# Antibody Fv design against a Peregrinibacteria glutaredoxin domain

The target is a glutaredoxin domain-containing protein from an unclassified Candidatus Peregrinibacteria bacterium. The site spans helices and neighbouring loops, mixing hydrophobic and charged side chains.

Target sequence: MHTCLTMPTFDLYCFPHCVDCEMLKEELRRRKIPFSNHDVSSSAAELTSMKVLTEGIVHFPVLVVDKDTEHIRVAAGLEDAKWLL

Starting Fv: VH: DVQLQESGPSLVKPSQTLSLTCSVTGDSIDDNAWSWIRKFPGNRLEYMGYVYVEDINFYNPSLKSRISITRDTSKNQYYLDLNSVTTEDTATYYCANHNFDYWGQGTLVTVSA VL: DIVLTQSPATLSVTPGNSVSLSCRASQSILEVLHWYQQKSHESPRLLIKYADELESGIPSRFRGRGRGTRFRLSINSVETEDFGMYFCQQGVKQPSTFGGGTKLEIK

Here is the predicted structure of the unmutated complex.
């Protein structure tokens, strides 16, 4: 038996009370997709990491699928992020 | 094309409840979050709050729990109720989507005895 | 609440000249600052989002820049249709707040 399947990982870069971020979180919860939340408003390191992933684009929410893999996918903005789901 | 249109009374007496309707066409309201903003005489804008799905909303604390924003997806409308108004609530009221890239035309509400 | 301070309050300009409007935040708002134009008897119109992203359909003479606490809106070669109120708005912390506005008027 091969147990090679790893579930996709989802990393969300946002700030508290961002409406588009709350909308994306609700979609993730409705689909039962676990995710890691990264608050860029309280961490310069998180903001820097996000900007590297987006190649400088600052448009929230930022959703990253399979971070730290060769299959990484990055979306900036609610509609692009929903497309990754 | 998303379009928003405010409707409701233009004159409200002090202590009454101000009730406004925003009618949305061109998109379903249950796919988005929807806001109310007001503009006072003298050009000061105030964000009042938004409504989204169940239990996800925000009301500006400056309104001291006088505000309620609700929606009716079957009518594709959302609503503002502002209780216990005073003359300080005289303003032009706008509905808008959460990104503020679509706005209603605005409706002037005067609070006067 | 995050206070946005716009200056100047009024800016008089002859069409064809260029102007720059300032918005200063009381604390860092990252790049989550948006600019609106409002002409008399009209709804606000989104010009620029996220400090420097020009909204579709807005003329390229409008340009935004800034991050953190200091932001500017520039209008190169002002046209007669540009006169009106300009507002900045932060979207990083609830409640979202607006600046007091800059009135752009003909000299």
């Amino acid at each position: 038996m091969h147990t090679c399947l790893t579930m996709p990982t989802f990393d969300l870069y946002c700030f508290p009370h961002c409406v588009d971020c709350e909308m994306l979180k609700e979609e993730l919860r409705r689909r039962k997709i676990p995710f890691s939340n990264h608050d860029v408003s309280s961490s310069a390191a998180e903001l820097t990491s996000m900007k590297v992933l987006t190649e400088g684009i600052v448009h929230f929410p930022v959703l990253v699928v399979d971070k730290d893999t060769e299959h990484i996918r990055v979306a900036a903005g609610l509609e692009d992020a929903k497309w990754l789901l | 094309d998303v379009q928003l249109q405010e409707s409701g009374p233009s004159l409200v007496k002090p202590s009454q409840t101000l009730s406004l309707t925003c009618s949305v066409t061109g998109d379903s309201i249950d796919d988005n979050a929807w806001s109310w903003i007001r503009k006072f005489p003298g050009n000061r804008l105030e964000y009042m709050g938004y409504v989204y799905v169940e239990d996800i909303n925000f009301y500006n604390p400056s309104l001291k729990s006088r505000i309620s924003i609700t929606r009716d997806t079957s009518k594709n409308q959302y609503y503002l109720d502002l209780n216990s108004v005073t003359t300080e609530d005289t303003a032009t009221y706008y509905c808008a989507n959460h990104n503020f890239d679509y706005w209603g035309q605005g409706t002037l509400v005067t609070v006067s005895a | 609440d995050i206070v946005l301070t716009q200056s100047p309050a009024t800016l008089s300009v002859t069409p064809g000249n260029s102007v720059s409007l300032s918005c200063r935040a009381s604390q860092s708002i990252l790049e989550v600052l948006h600019w609106y134009q409002q002409k008399s008897h009209e709804s606000p119109r989104l010009l620029i989002k996220y400090a420097d992203e020009l909204e579709s359909g807005i003329p390229s003479r409008f340009r935004g820049r800034g991050r953190g606490t200091r932001f500017r809106l520039s209008i190169n070669s002002v046209e007669t249709e540009d006169f009106g109120m300009y507002f900045c708005q932060q979207g990083v912390k609830q409640p979202s707040t607006f600046g007091g506005g800059t009135k752009l008027e003909i000299k």

Numbering runs sequentially along each chain, not by an antibody scheme. At the start, the heavy chain meets the helical target residues V19, D20, M23 and E26. The light chain covers target loop residues F15, H17 and V58 to F60, along with helical K51.

All structures are predicted, and every effect on binding is judged from a computed interface rather than measured. Each variant is built on and compared with the baseline, the best design so far.

## 1. Light-chain Y50E

The model says light-chain Y50E weakens the interface with the target. In CDR-L2, the tyrosine rests against target H59 and hydrogen-bonds to the backbone of target F60. With glutamate, the complex has no reliable placement. A short, charged side chain probably replaces neither the ring's surface nor the reach of its hydroxyl. The baseline stays.

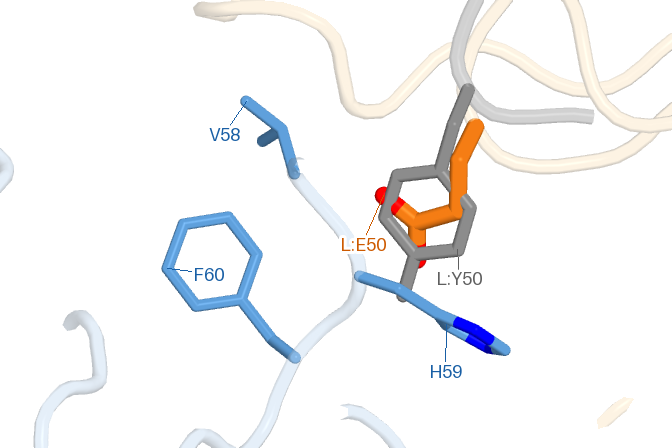
Light-chain Y50E near target V58, H59 and F60, with the old side chain gray, the new one orange and target residues blue. Throughout, dashed lines are the polar contacts of just the one model drawn; the text follows the consensus of the predictions, so the two can differ.

## 2. Heavy-chain V53P

Heavy-chain V53P appears strongly detrimental to predicted binding. The valine, in CDR-H2, lies against target E26, while the proline variant cannot be placed with confidence. Proline restricts the backbone and removes its amide hydrogen, so it may distort a loop that also brings heavy-chain Y52 and I56 to the target. Valine is kept.

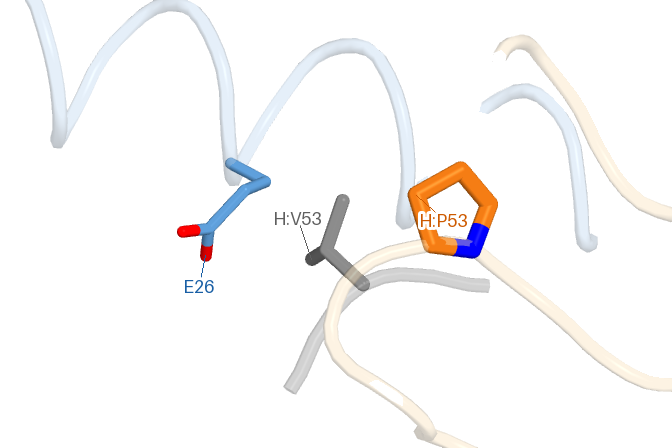
Heavy-chain V53P beside target E26.

## 3. Light-chain Y50W

Grafting light-chain Y50W onto the baseline leaves its predicted grip on the target about the same. Tryptophan keeps the contact with target H59 and lies against F60, but loses the tyrosine's backbone hydrogen bond. The broader ring plausibly makes up for that loss. With no clear gain, tyrosine stays.

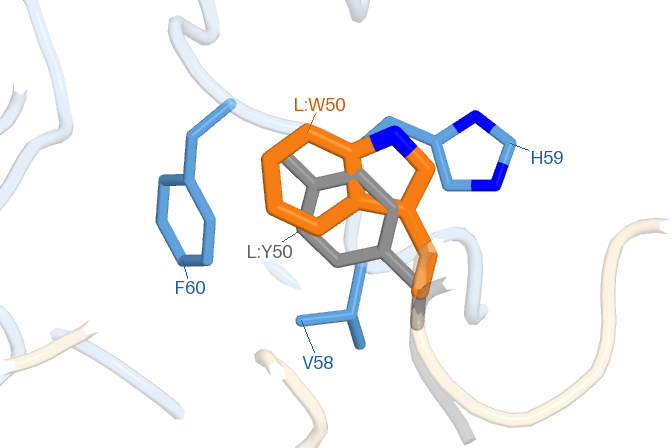
Light-chain Y50W with target V58, H59 and F60.

## 4. Heavy-chain N32V and H98Y

Heavy-chain N32V and H98Y together seem to hurt modelled binding badly. N32 in CDR-H1 touches target M23. H98 in CDR-H3 touches target V19 and M23 and hydrogen-bonds to D20. The variant yields no dependable complex. The larger tyrosine could disrupt the bond to D20, or the branched valine could fit poorly beside M23, but their effects cannot be separated. Neither swap is kept.

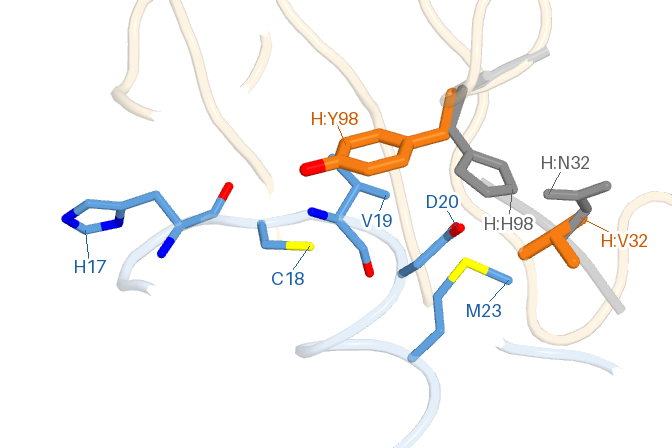
Heavy-chain N32V and H98Y laid onto the earlier design's pose, near target V19, D20 and M23.

## 5. Heavy-chain N32H

Against the baseline, heavy-chain N32H loses heavily on predicted affinity. The asparagine sits against target M23, and with histidine the model finds no convincing arrangement. Histidine is still polar but bulkier, which suggests limited room here or a role for asparagine in shaping its loop. N32 remains.

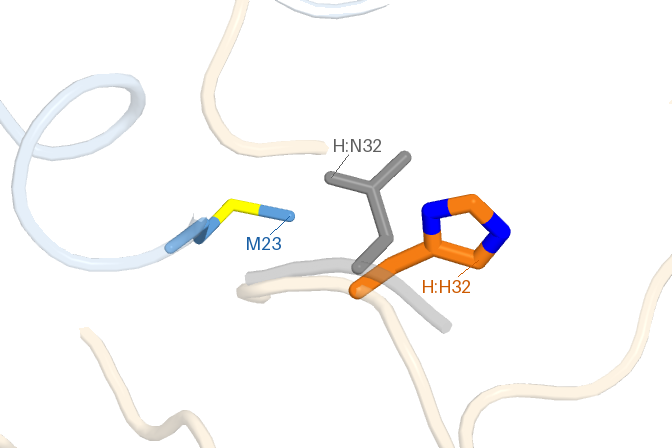
Heavy-chain N32H next to target M23.

## 6. Heavy-chain Y50V

The model says heavy-chain Y50V weakens the interface. This CDR-H2 tyrosine covers target V19, which valine only grazes. The contact between heavy-chain V53 and target E26 also disappears. Valine is hydrophobic enough for such a partner but probably too short to reach it well, so the swap is dropped.

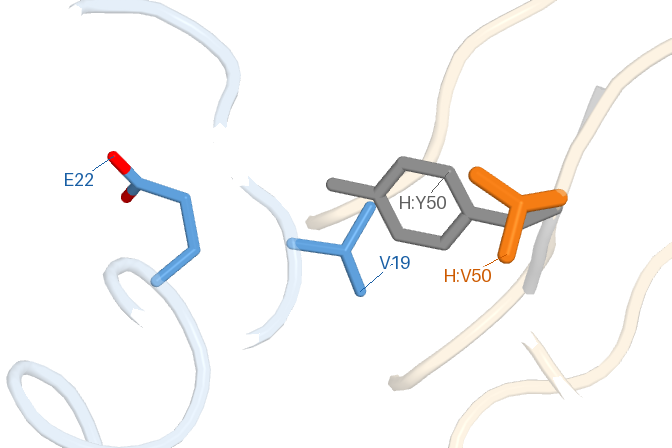
Heavy-chain Y50V with target V19 and E22.

## 7. Light-chain Y50V

Light-chain Y50V appears highly detrimental to computed binding. Where tyrosine meets target H59 and bonds to the F60 backbone, valine leaves the complex without a trustworthy pose. Tryptophan is tolerated without that bond, so the likelier problem is the loss of a broad aromatic face. The baseline is unchanged.

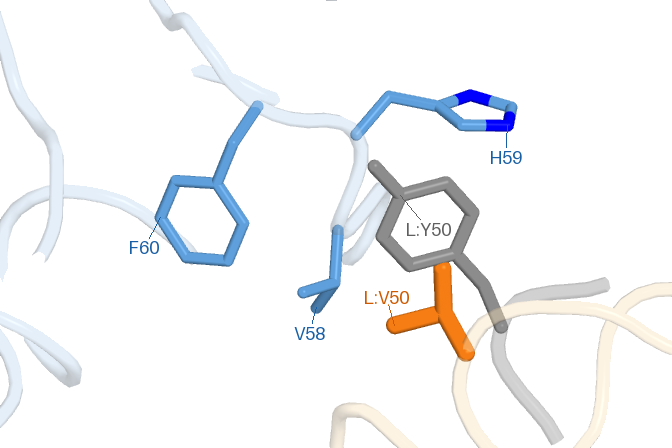
Light-chain Y50V near target V58, H59 and F60.

## 8. Light-chain L30K

Grafting light-chain L30K onto the baseline greatly loosens its predicted grip. The CDR-L1 leucine only brushes target V40, L47 and F60, yet with lysine the model cannot settle on a binding position. Those neighbours are all hydrophobic, and burying a charge among them is probably costly. Leucine stays.

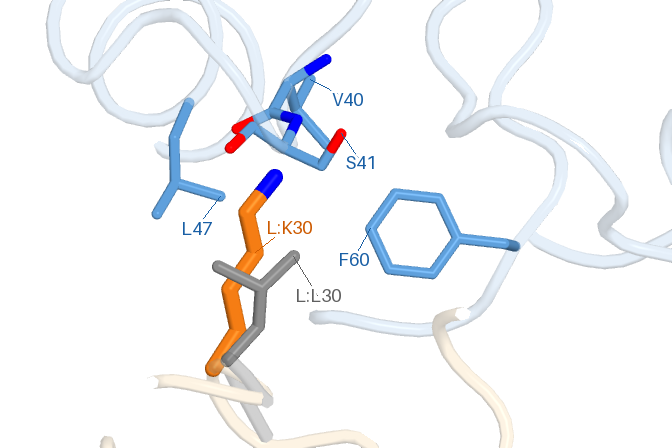
Light-chain L30K laid onto the earlier design's pose, among target V40, S41, L47 and F60.

## 9. Light-chain Y50R

Light-chain Y50R seems to hurt predicted binding severely. The tyrosine's contacts with target H59 and the F60 backbone give way to an uncertain pose. Arginine has length and hydrogen-bond donors, but it is flexible and charged. Since glutamate and valine also fare poorly, the position seems to favor an aromatic ring over either charge. Tyrosine is retained.

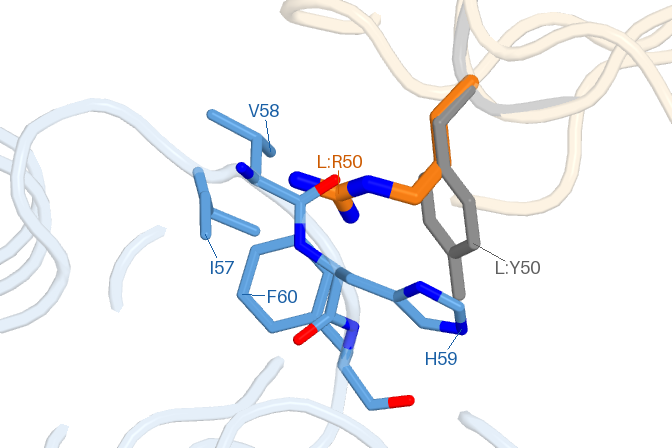
Light-chain Y50R laid onto the earlier design's pose, beside target I57 to F60.

## 10. Light-chain E53Q

Against the baseline, light-chain E53Q wins by a wide margin on predicted affinity. The CDR-L2 glutamate only skims target V58 and H59, whereas glutamine hydrogen-bonds to the V58 backbone and to H59. The side chains are nearly the same size, but an amide can donate a hydrogen bond to a backbone carbonyl and a carboxylate cannot. That likely explains the gain, and this variant becomes the baseline.

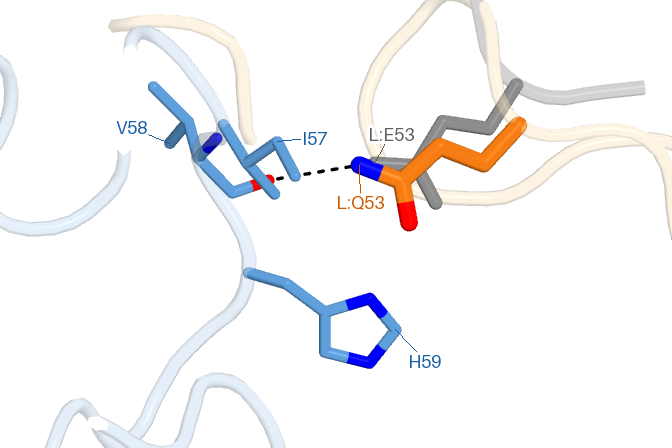
Light-chain E53Q with target I57, V58 and H59.

## 11. Light-chain E31L

The model says light-chain E31L weakens the interface sharply. In CDR-L1, the glutamate forms a salt bridge with target K51 and leans on V58. Leucine keeps only the V58 contact, and light-chain Q53 loses its hydrogen bond to target H59. The acid may matter all the more because light-chain framework R67 puts another positive charge near K51. E31 stays.

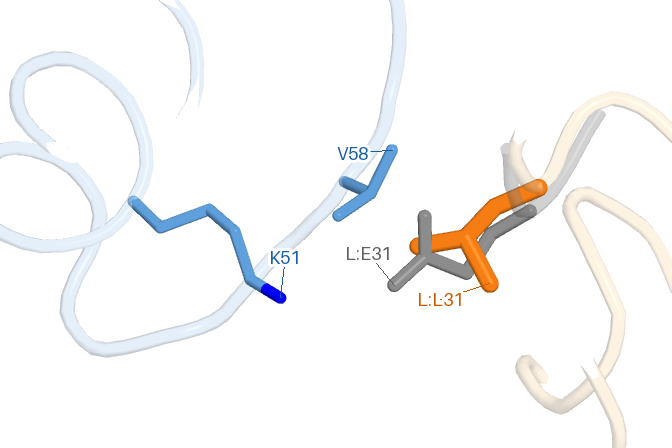
Light-chain E31L beside target K51 and V58.

## 12. Heavy-chain Y52D

Heavy-chain Y52D appears very detrimental to predicted binding. The CDR-H2 tyrosine lies across target M23 and E26. Aspartate gives up that packing and puts a negative charge near E26, which probably repels it. Heavy-chain V53 also loses contact with target E26, and light-chain Q53 loses its bond to target H59, suggesting a wider shift. The swap is discarded.

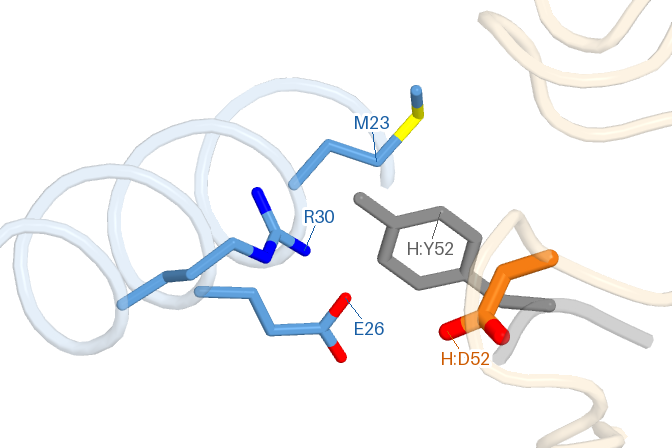
Heavy-chain Y52D near target M23, E26 and R30.

## 13. Light-chain E31P

Grafting light-chain E31P onto the baseline loosens its modelled grip. Like leucine, proline keeps contact with target V58 but cannot form the K51 salt bridge. Elsewhere, light-chain L30 settles against target F60 and light-chain Q94 hydrogen-bonds to target H17, while light-chain Y50 loses touch with V58. Those gains may explain why the setback is smaller than with leucine. Glutamate is kept.

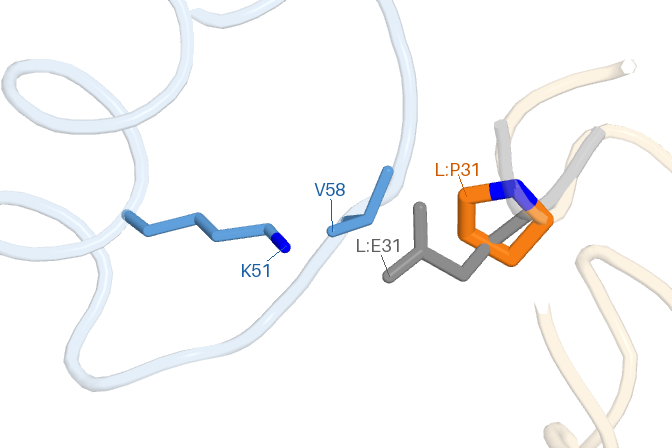
Light-chain E31P with target K51 and V58.

## 14. Light-chain K93D and Q94N

Light-chain K93D and Q94N together seem to help predicted binding. Both sit in CDR-L3. K93 has no consistent target contact, while aspartate lightly touches target H17. Asparagine at 94 rests against H17, as glutamine does. An acid may suit the histidine better than lysine, or the shorter amide may fit more neatly, but these small contact changes do not settle which swap matters. Both enter the baseline.

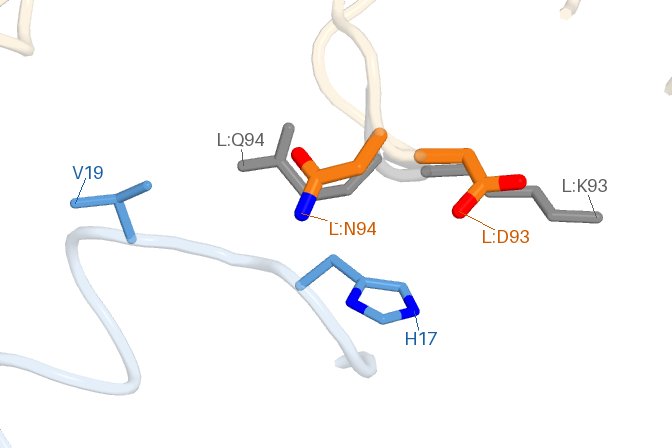
Light-chain K93D and Q94N near target H17 and V19.

## 15. Light-chain Y50L and D93E

Against the baseline, the variant with light-chain Y50L and D93E loses badly on predicted affinity. Y50 now lies along target V58, H59 and F60 and bonds to the F60 backbone, while D93 just reaches target H17. The variant has no well-defined pose. Losing the ring would fit the other non-aromatic swaps at light-chain 50, though D93E is not tested alone and may contribute. Neither is carried forward.

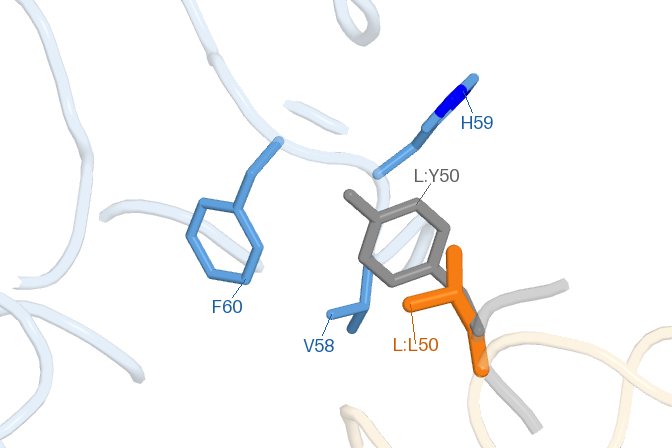
Light-chain Y50L beside target V58, H59 and F60.

## 16. Heavy-chain Y50W

The model says heavy-chain Y50W weakens the interface. Tryptophan sits against target V19 just as tyrosine does, so the contacts do not explain the drop. With the smaller valine also unfavorable, the space may simply match tyrosine's size and shape best. The baseline keeps tyrosine.

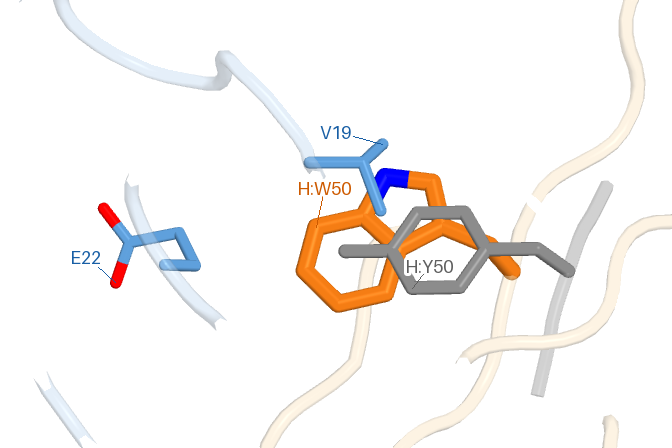
Heavy-chain Y50W near target V19 and E22.

## 17. Light-chain V92F

Light-chain V92F appears beneficial to predicted binding. The CDR-L3 valine touches target F15. Phenylalanine keeps that contact and extends to target S41. The larger ring probably fills spare room while offering F15 an aromatic partner. The swap joins the baseline.

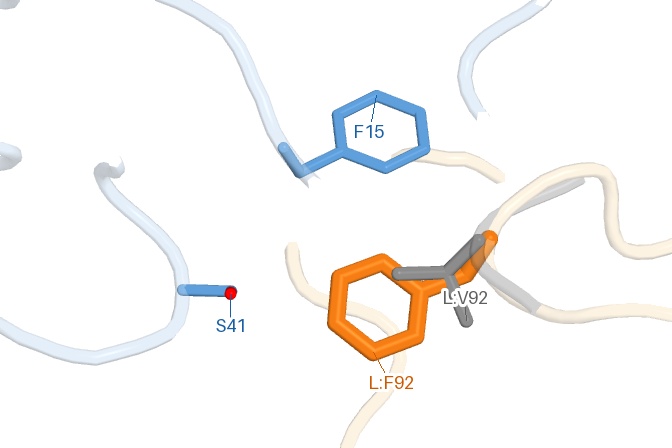
Light-chain V92F with target F15 and S41.

## The resulting design

The best design carries light-chain E53Q, V92F, K93D and Q94N, with the heavy chain unchanged. Its interface is modelled with confidence, and it is predicted to bind far better than the starting Fv.

Final Fv: VH: DVQLQESGPSLVKPSQTLSLTCSVTGDSIDDNAWSWIRKFPGNRLEYMGYVYVEDINFYNPSLKSRISITRDTSKNQYYLDLNSVTTEDTATYYCANHNFDYWGQGTLVTVSA VL: DIVLTQSPATLSVTPGNSVSLSCRASQSILEVLHWYQQKSHESPRLLIKYADQLESGIPSRFRGRGRGTRFRLSINSVETEDFGMYFCQQGFDNPSTFGGGTKLEIK

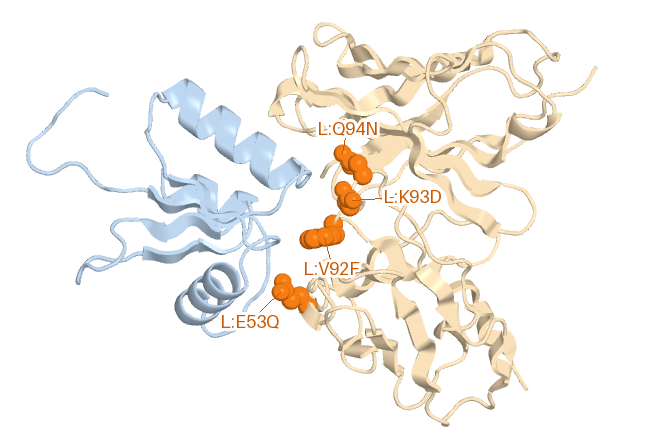
The whole final complex, with the target pale blue, the binder pale orange and side chains that differ from the start as orange spheres.

## What this target wants

Along the target's V58 to F60 loop, the predictions favor an aromatic ring at light-chain 50, either tyrosine or tryptophan, and a neutral amide at light-chain 53 that can hydrogen-bond to the V58 backbone and H59. Target K51 calls for an acidic partner at light-chain 31. Light-chain 30, facing a hydrophobic patch, does better as leucine than lysine.

Around target F15 and S41, the predictions favor phenylalanine at light-chain 92, with light-chain V32 also meeting F15 and F60. Beside target H17, light-chain D93 and N94 are supported as a pair.

On the helical side, the favored residues are heavy-chain Y50 against target V19, Y52 across target M23 and E26, and the compact N32 beside M23. Heavy-chain H98 keeps its hydrogen bond to target D20, although its importance is never isolated.

The predictions argue against small or charged residues at light-chain 50, giving up the salt bridge to target K51, and placing an acid next to target E26. They also disfavor proline at heavy-chain 53 and extra bulk at heavy-chain 32 or 50.